The target is an ANTAR domain-containing protein from Actinomycetes, possibly represented here by a single domain. Its binding site is mostly helical, with nonpolar side chains flanked by arginines.

Target sequence: MADTATIGILQERAVRHGETLSEQLQTALNSRVTIEQAKGVLAVTGGLSMNDAFTALRAYARSHNLMLGNVARALAERKLDPALLLPRRDHTS

The starting design is a helical minibinder of 80 residues: PSKKEELARRIIERVQEAYPEESPLTPPAPVAKAIAEQVDSLEEAAELIYYIYDDFLGEKKLKLADKIEDIIWKTLKEVQ

Modelled complex:
Amino acid sequence: MADTATIGILQERAVRHGETLSEQLQTALNSRVTIEQAKGVLAVTGGLSMNDAFTALRAYARSHNLMLGNVARALAERKLDPALLLPRRDHTS
Amino acid sequence: PSKKEELARRIIERVQEAYPEESPLTPPAPVAKAIAEQVDSLEEAAELIYYIYDDFLGEKKLKLADKIEDIIWKTLKEVQ
Repeated sequence: MADTATIGILQERAVRHGETLSEQLQTALNSRVTIEQAKGVLAVTGGLSMNDAFTALRAYARSHNLMLGNVARALAERKLDPALLLPRRDHTS
Repeated sequence: PSKKEELARRIIERVQEAYPEESPLTPPAPVAKAIAEQVDSLEEAAELIYYIYDDFLGEKKLKLADKIEDIIWKTLKEVQ
């Protein structure tokens, strides 16, 4: 999966500029890698496009009253079975 | 400014106008620039913005996150 180097560059720029990026925004930007990793897991496991993978991730989080970031982290850490998020449409269409 | 930056700025401004007490992404212009530099597409920009609001609002405001999501996707469609 993708490296986290891009996140480090953004964090460095934001800190040095110093005026617009809150610590909350920095934390969210740093954890974006986890979202992309979770999308990749769903895309590979279910044969989904990256956009459809995000939709599945969001739908699961909303139906279970969970934060998107927590679901993504669980997938990336292999604590949540990606099959539970996949639609019954197995990409045969 | 790029289409990604314009999209991000427009989303943030619209959310701030609808929900002024829920404004973690301020001021909109510099934040939109930072977001645009981190993504490779309009869709990725919208997804990242949604994630930021989701994280900011937390589990106690998931219904508000849904309303913000509606703003995000509608704005994305306008740019495409």

Structures and binding effects alike are computed, and none is an experimental finding. Each mutant carries replacements in the binder and is compared with the baseline, the best design up to that point.

The first mutant combines P27→G, Q38→E and I52→L. Loop residue P27 has no steady partner, Q38 in helix 2 makes a backbone hydrogen bond to target R32, and I52 in helix 3 rests on target A28. Computed binding goes down sharply. No reliable pose emerges, so contacts cannot identify the cause.

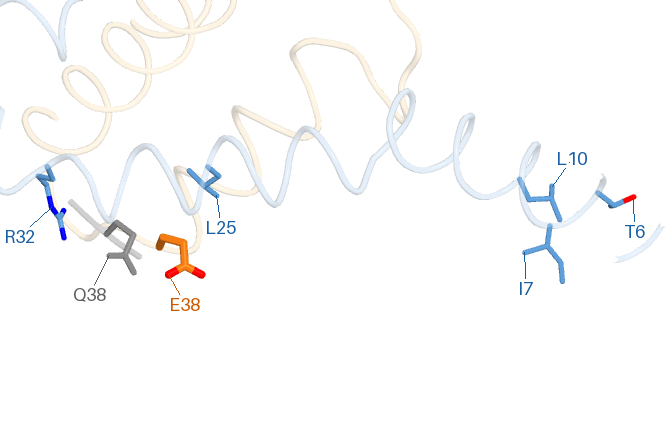
Q38→E near target L10, L25 and R32, with the old side chain gray, the new one orange and target residues blue. These views use one predicted model apiece and draw its polar contacts as dashes; some don't hold up in repeat predictions, and the text doesn't count them.

Next come Q38→Y, E47→H, Y51→M and F56→N. In helix 3, E47 pairs with target K39 and touches F54, Y51 hydrogen-bonds to target S31 and covers I35, L68 and G69, and F56 grazes target Q24. The mutant comes out behind in the prediction. Y38 adds target L25 and L29, but H47 loses the salt bridge and M51 reaches only target R32 and I35. Losing the broad tyrosine ring may matter most.

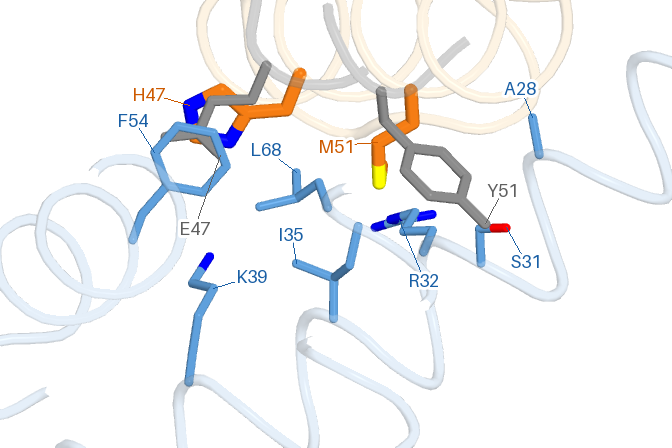
Y51→M and E47→H with target S31, I35, K39 and F54.

P27→H, V39→Q and E47→V alter the unengaged proline, a loop valine brushing target R32, and the partner of target K39. Together they are expected to reduce affinity. H27 meets target L21 and V47 keeps target F54, but the pose shifts, trading binder E44's salt bridge with target R32 for one between binder D55 and target R73. The shift obscures individual effects.

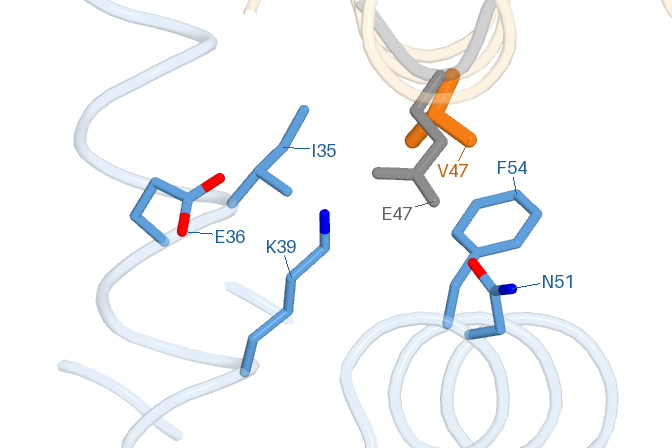
E47→V beside target E36, K39 and F54.

Another mutant carries P27→G, L48→W, D54→N and G58→I. In helix 3, L48 lies against target R32, while D54 touches target M67 and L68 and hydrogen-bonds to the latter's backbone. Loop residue G58 skims target M67. Computed binding goes down. W48 adds target L29, but N54 loses the hydrogen bond and binder E59 leaves target M67. A carboxylate may suit that backbone better than an amide.

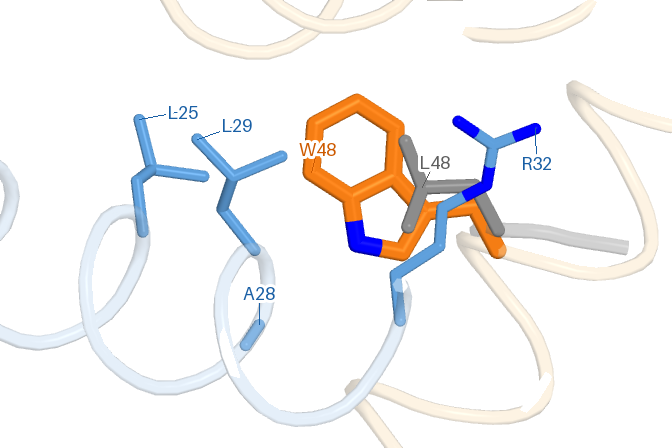
L48→W among target L25, A28, L29 and R32.

Q38→R and Y51→D replace the hydrogen-bond partners of target R32 and S31, respectively. In the prediction, the pair comes out behind. R38 touches target L29 and D51 retains target I35 and L68, but both bonds disappear. A short, charged side chain probably fits this nonpolar patch poorly.

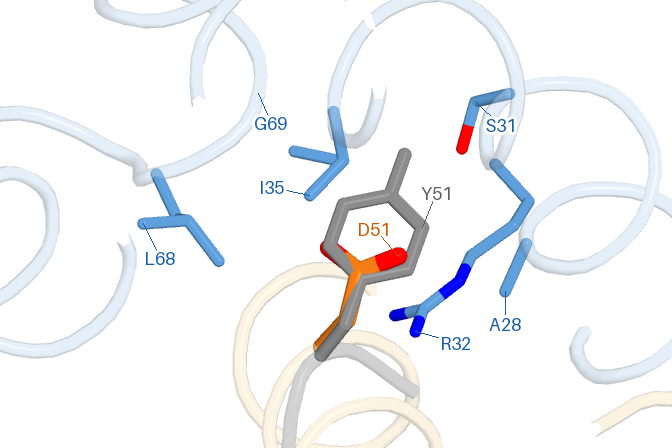
Y51→D with target S31, I35 and L68.

T26→H and E37→Y, at positions without steady partners, accompany Y50→W and D55→W in helix 3, where Y50 touches target L68 and D55 grazes target M67. The set is expected to reduce affinity. Y37 reaches target L10 and R13, W50 adds target F54, R58 and R62, and W55 covers target T27 and A28. These added contacts do not explain the decline.

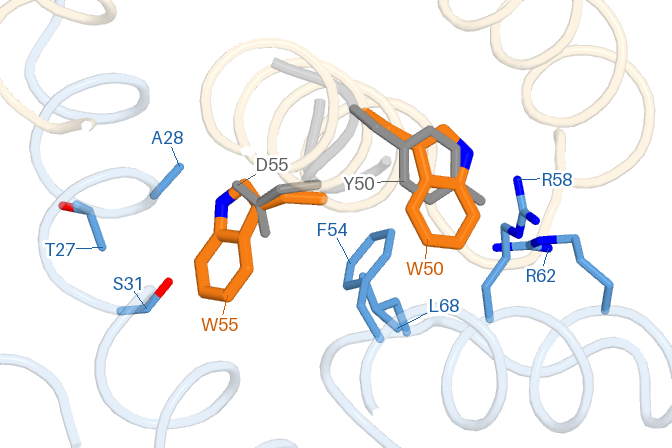
Y50→W and D55→W with target T27, A28, F54 and R58.

D55→N neutralizes the aspartate near target M67, while I71→E changes a helix 4 residue with no steady target contact. Computed binding goes up greatly, and this mutant becomes the baseline. N55 only brushes target A28 and M67, and E71 finds no partner, so contacts explain little. Removing a charge at the interface may make burial easier, but neither replacement is tested alone.

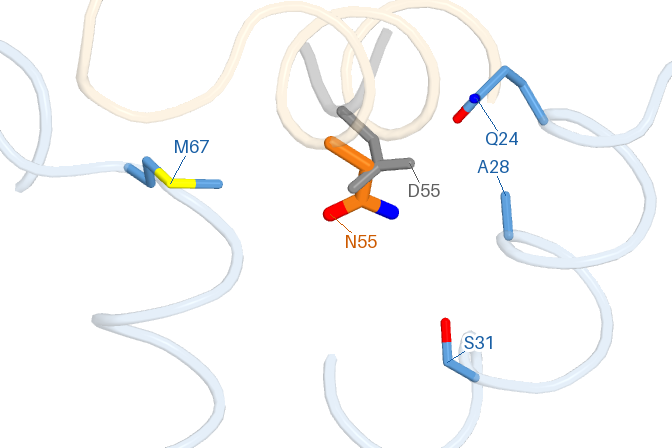
D55→N near target A28, S31 and M67.

T26→L, F56→Q and A65→R follow. Loop residue T26 skims target S22, F56 now rests on target Q24, and A65 in helix 4 is unengaged. The mutant comes out ahead in the prediction, and all three replacements carry forward. Q56 keeps its contact, R65 hydrogen-bonds to the backbone of target L66, and binder L48 gains target L25 and A28. Arginine's reach to a backbone carbonyl plausibly contributes.

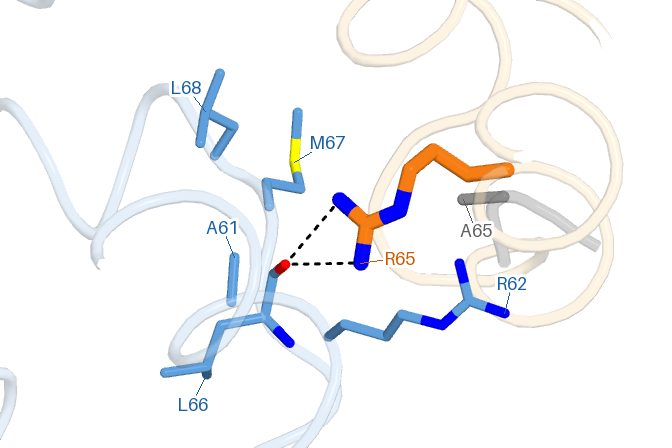
A65→R beside target R62, L66 and M67.

P27→Y, Y50→F and D66→W affect a light touch on target Q24, packing against target R58 and L68, and a backbone hydrogen bond from helix 4 to target R62, respectively. Computed binding goes down. F50 keeps only target L68, W66 touches target R62 without the bond, and binder D54 loses its packing. A bulky residue at binder position 66 may unsettle this region.

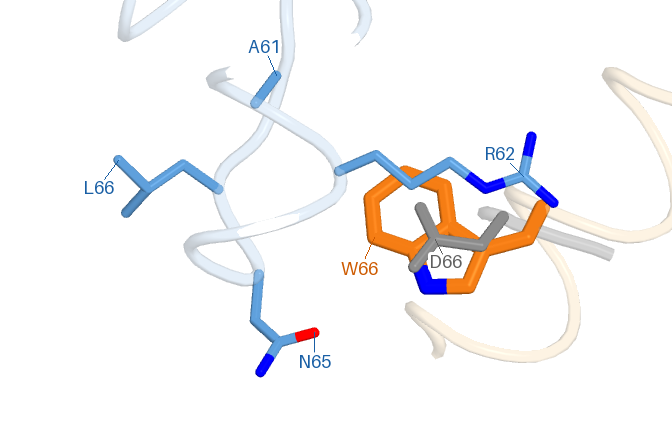
D66→W near target R62, N65 and L66.

The next mutant joins V31→A, Q38→H, Y50→G and D54→E. In helix 2, V31 grazes target L21 and Q38 touches target L29. Y50 lies on target R58 and L68, and D54 bonds to the backbone of target L68 and G69. The combination is expected to enhance affinity and becomes the baseline. A31 settles against target L21, H38 adds a backbone hydrogen bond to target R32, and E54 keeps the bond to target L68. G50 has no steady contact, yet binder I52 regains target A28. Smaller side chains may let the helices seat more closely.

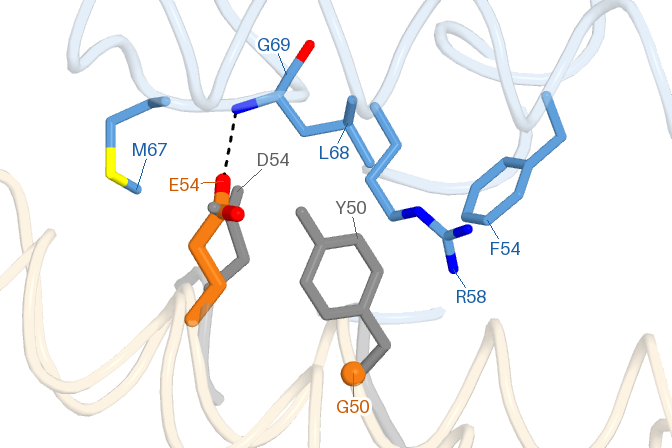
D54→E and Y50→G with target R58, M67, L68 and G69.

E59→A, D66→L and D70→N remove three acids: loop residue E59 touches target M67, while D66 and D70 engage target R62, the latter through a salt bridge. This mutant comes out behind in the prediction. A59 and L66 still pack, but N70 offers only a hydrogen bond, and binder R65 loses its bond to target L66. Less negative charge facing the target's arginines is a likely cost.

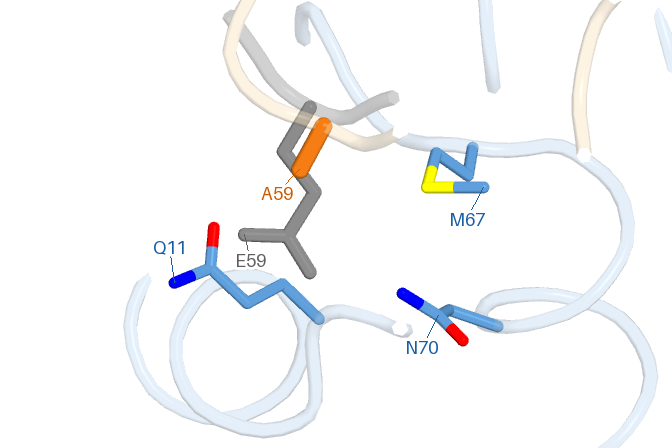
E59→A near target Q11, M67 and N70.

A34→L and V39→Y change residues skimming target L25 and R32. With them come E47→M, at the salt bridge to target K39, and N55→T, where asparagine now touches target T27 and hydrogen-bonds to target S31. Computed binding goes down steeply. Both polar links vanish, L34 meets target L21, and binder I52 moves from target A28 to L25. The lost asparagine bond and added bulk could both contribute.

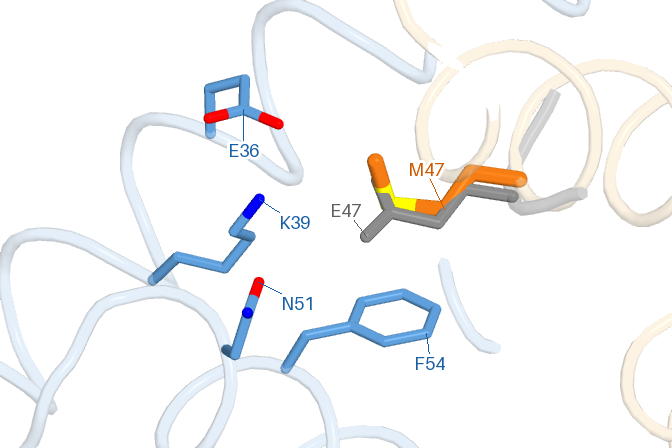
E47→M with target E36, K39 and F54.

In the mutant with L48→S, Y51→V and E69→Q, the original leucine covers target L25, A28 and L29, the tyrosine spans target A28, R32, I35, F54 and L68, and the helix 4 glutamate pairs with target R58 and R62. These replacements are expected to reduce affinity. S48 merely grazes target R32, V51 keeps only target A28 and I35, and Q69 forms neither salt bridge. Thinner packing and lost charge pairing are both plausible causes.

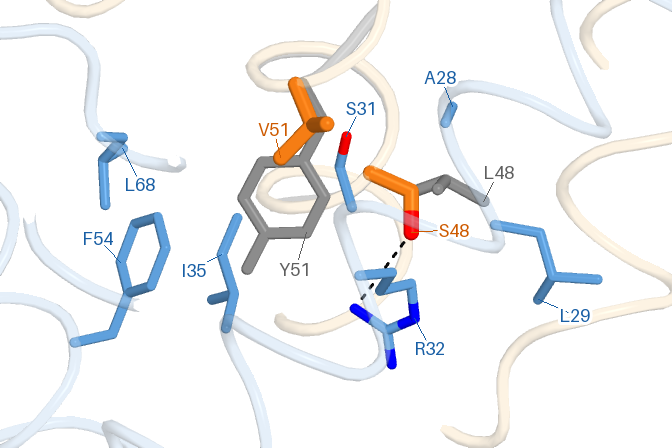
Y51→V and L48→S among target A28, L29, R32 and I35.

Q56→T changes a hydrogen-bond partner of target Q24, and K63→S a helix 4 residue brushing target N65. Computed binding is essentially unchanged, and the baseline stays. S63 has no steady partner, while T56 preserves the hydrogen bond, which may be enough here.

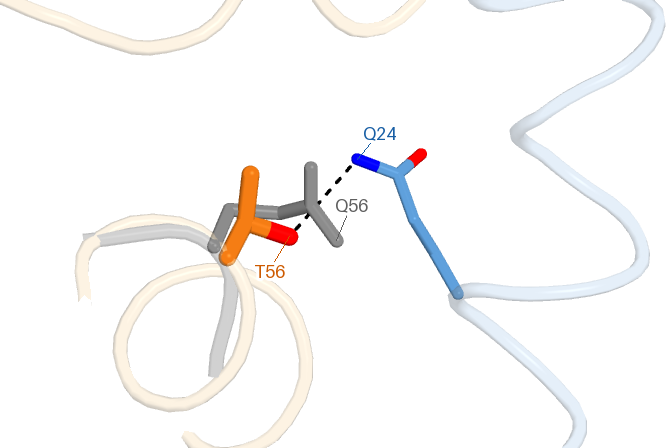
Q56→T beside target Q24, with the old binder laid onto the new pose.

G58→F, R65→I and D70→K replace the glycine near target M67 and the partners of target L66 and R62. The mutant comes out far behind in the prediction. F58 rests on target M67, but the hydrogen bond at binder position 65 and the salt bridge at 70 are gone, and the pose shifts. Lysine may also be repelled by target R62.

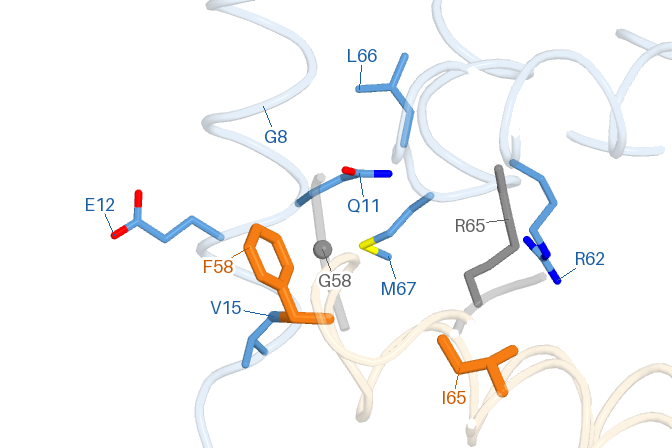
G58→F and R65→I with target R62, L66 and M67.

E47→A, R65→S and D66→P alter residues linked to target K39, L66 and R62, respectively. They are expected to reduce affinity greatly. No dependable complex is predicted; proline may disrupt helix 4, although its effect is not isolated.

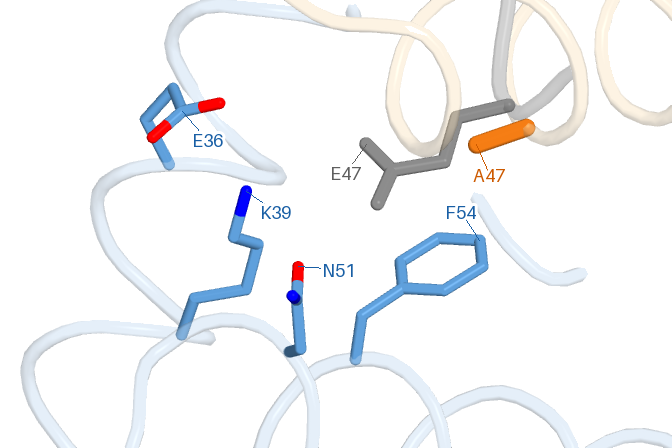
E47→A near target E36, K39 and F54.

I52→N and G58→I change the residue resting on target A28 and the glycine skimming target M67. Computed binding goes down sharply, leaving the pose uncertain. Since G58→I allows a pose in an earlier mutant, suspicion falls on placing a polar amide in nonpolar packing.

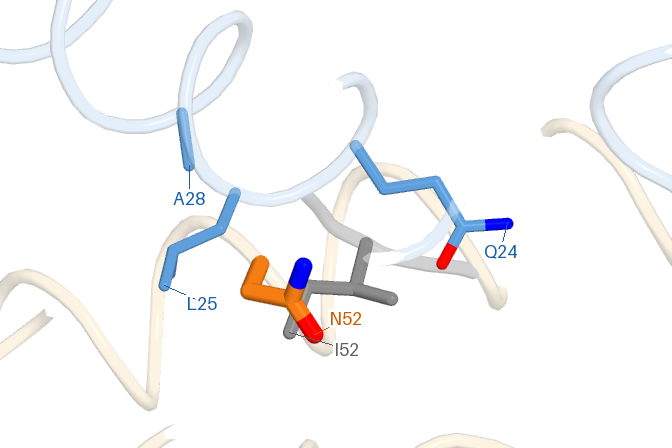
I52→N with target Q24, L25 and A28.

H38→N and E47→Q replace the histidine contacting target L29 and R32 and the glutamate lying between target K39 and E36. The mutant comes out about level in the prediction and is not carried forward. N38 keeps both contacts, and Q47 stays on target F54. Relief from repulsion by target E36 may offset the lost salt bridge.

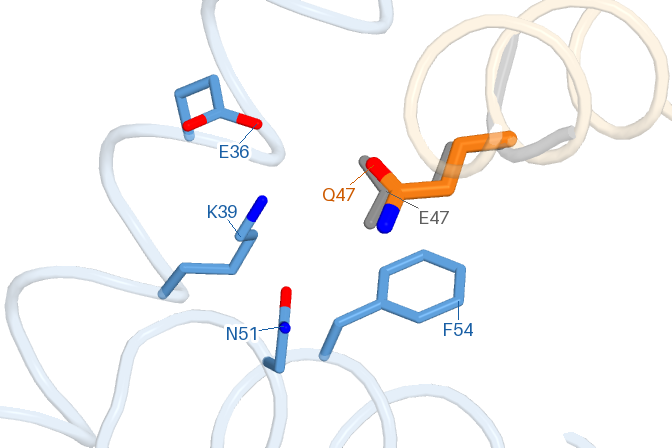
E47→Q beside target E36, K39 and F54.

The best design carries T26→L, V31→A, Q38→H, Y50→G, D54→E, D55→N, F56→Q, A65→R and I71→E. It comes out far ahead of the start in the prediction, with a confidently modelled interface.

Final sequence: PSKKEELARRIIERVQEAYPEESPLLPPAPAAKAIAEHVDSLEEAAELIGYIYENQLGEKKLKLRDKIEDEIWKTLKEVQ

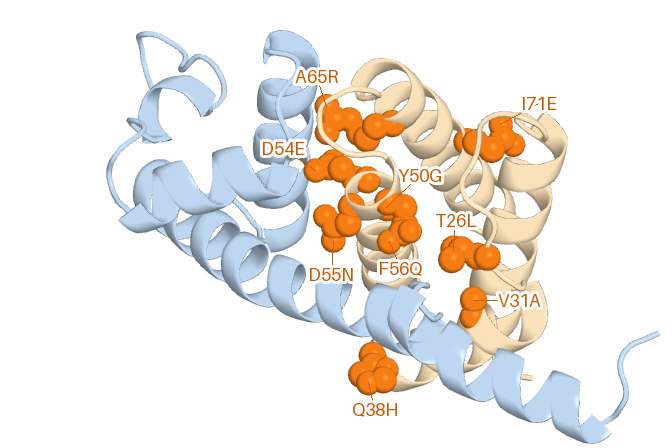
The final complex, with the target pale blue, the binder pale orange and side chains that differ from the start as orange spheres.

The predictions favor a nonpolar center on binder helix 3: L48 and I52 around target A28, and the large ring of Y51 across target I35, F54 and L68. Around it, they favor an acid at binder position 54 for the backbone of target L68, asparagine at 55 for target S31, and a polar side chain at 56 for target Q24. On helix 4, the favored arrangement has R65 reaching the backbone of target L66, acids at 66, 69 and 70 facing the target R58 and R62 pair, and the never-replaced W73 covering target F54 and R58. Small residues are accommodated at binder positions 31 and 50, while 38 and 47 jointly tolerate amides.

Because replacements come in groups, these preferences are inferences. The predictions argue against shrinking the nonpolar center or making it polar, replacing I52, enlarging G58, stripping acids from helix 4 or putting proline in it, and adding large aromatics merely to gain contacts.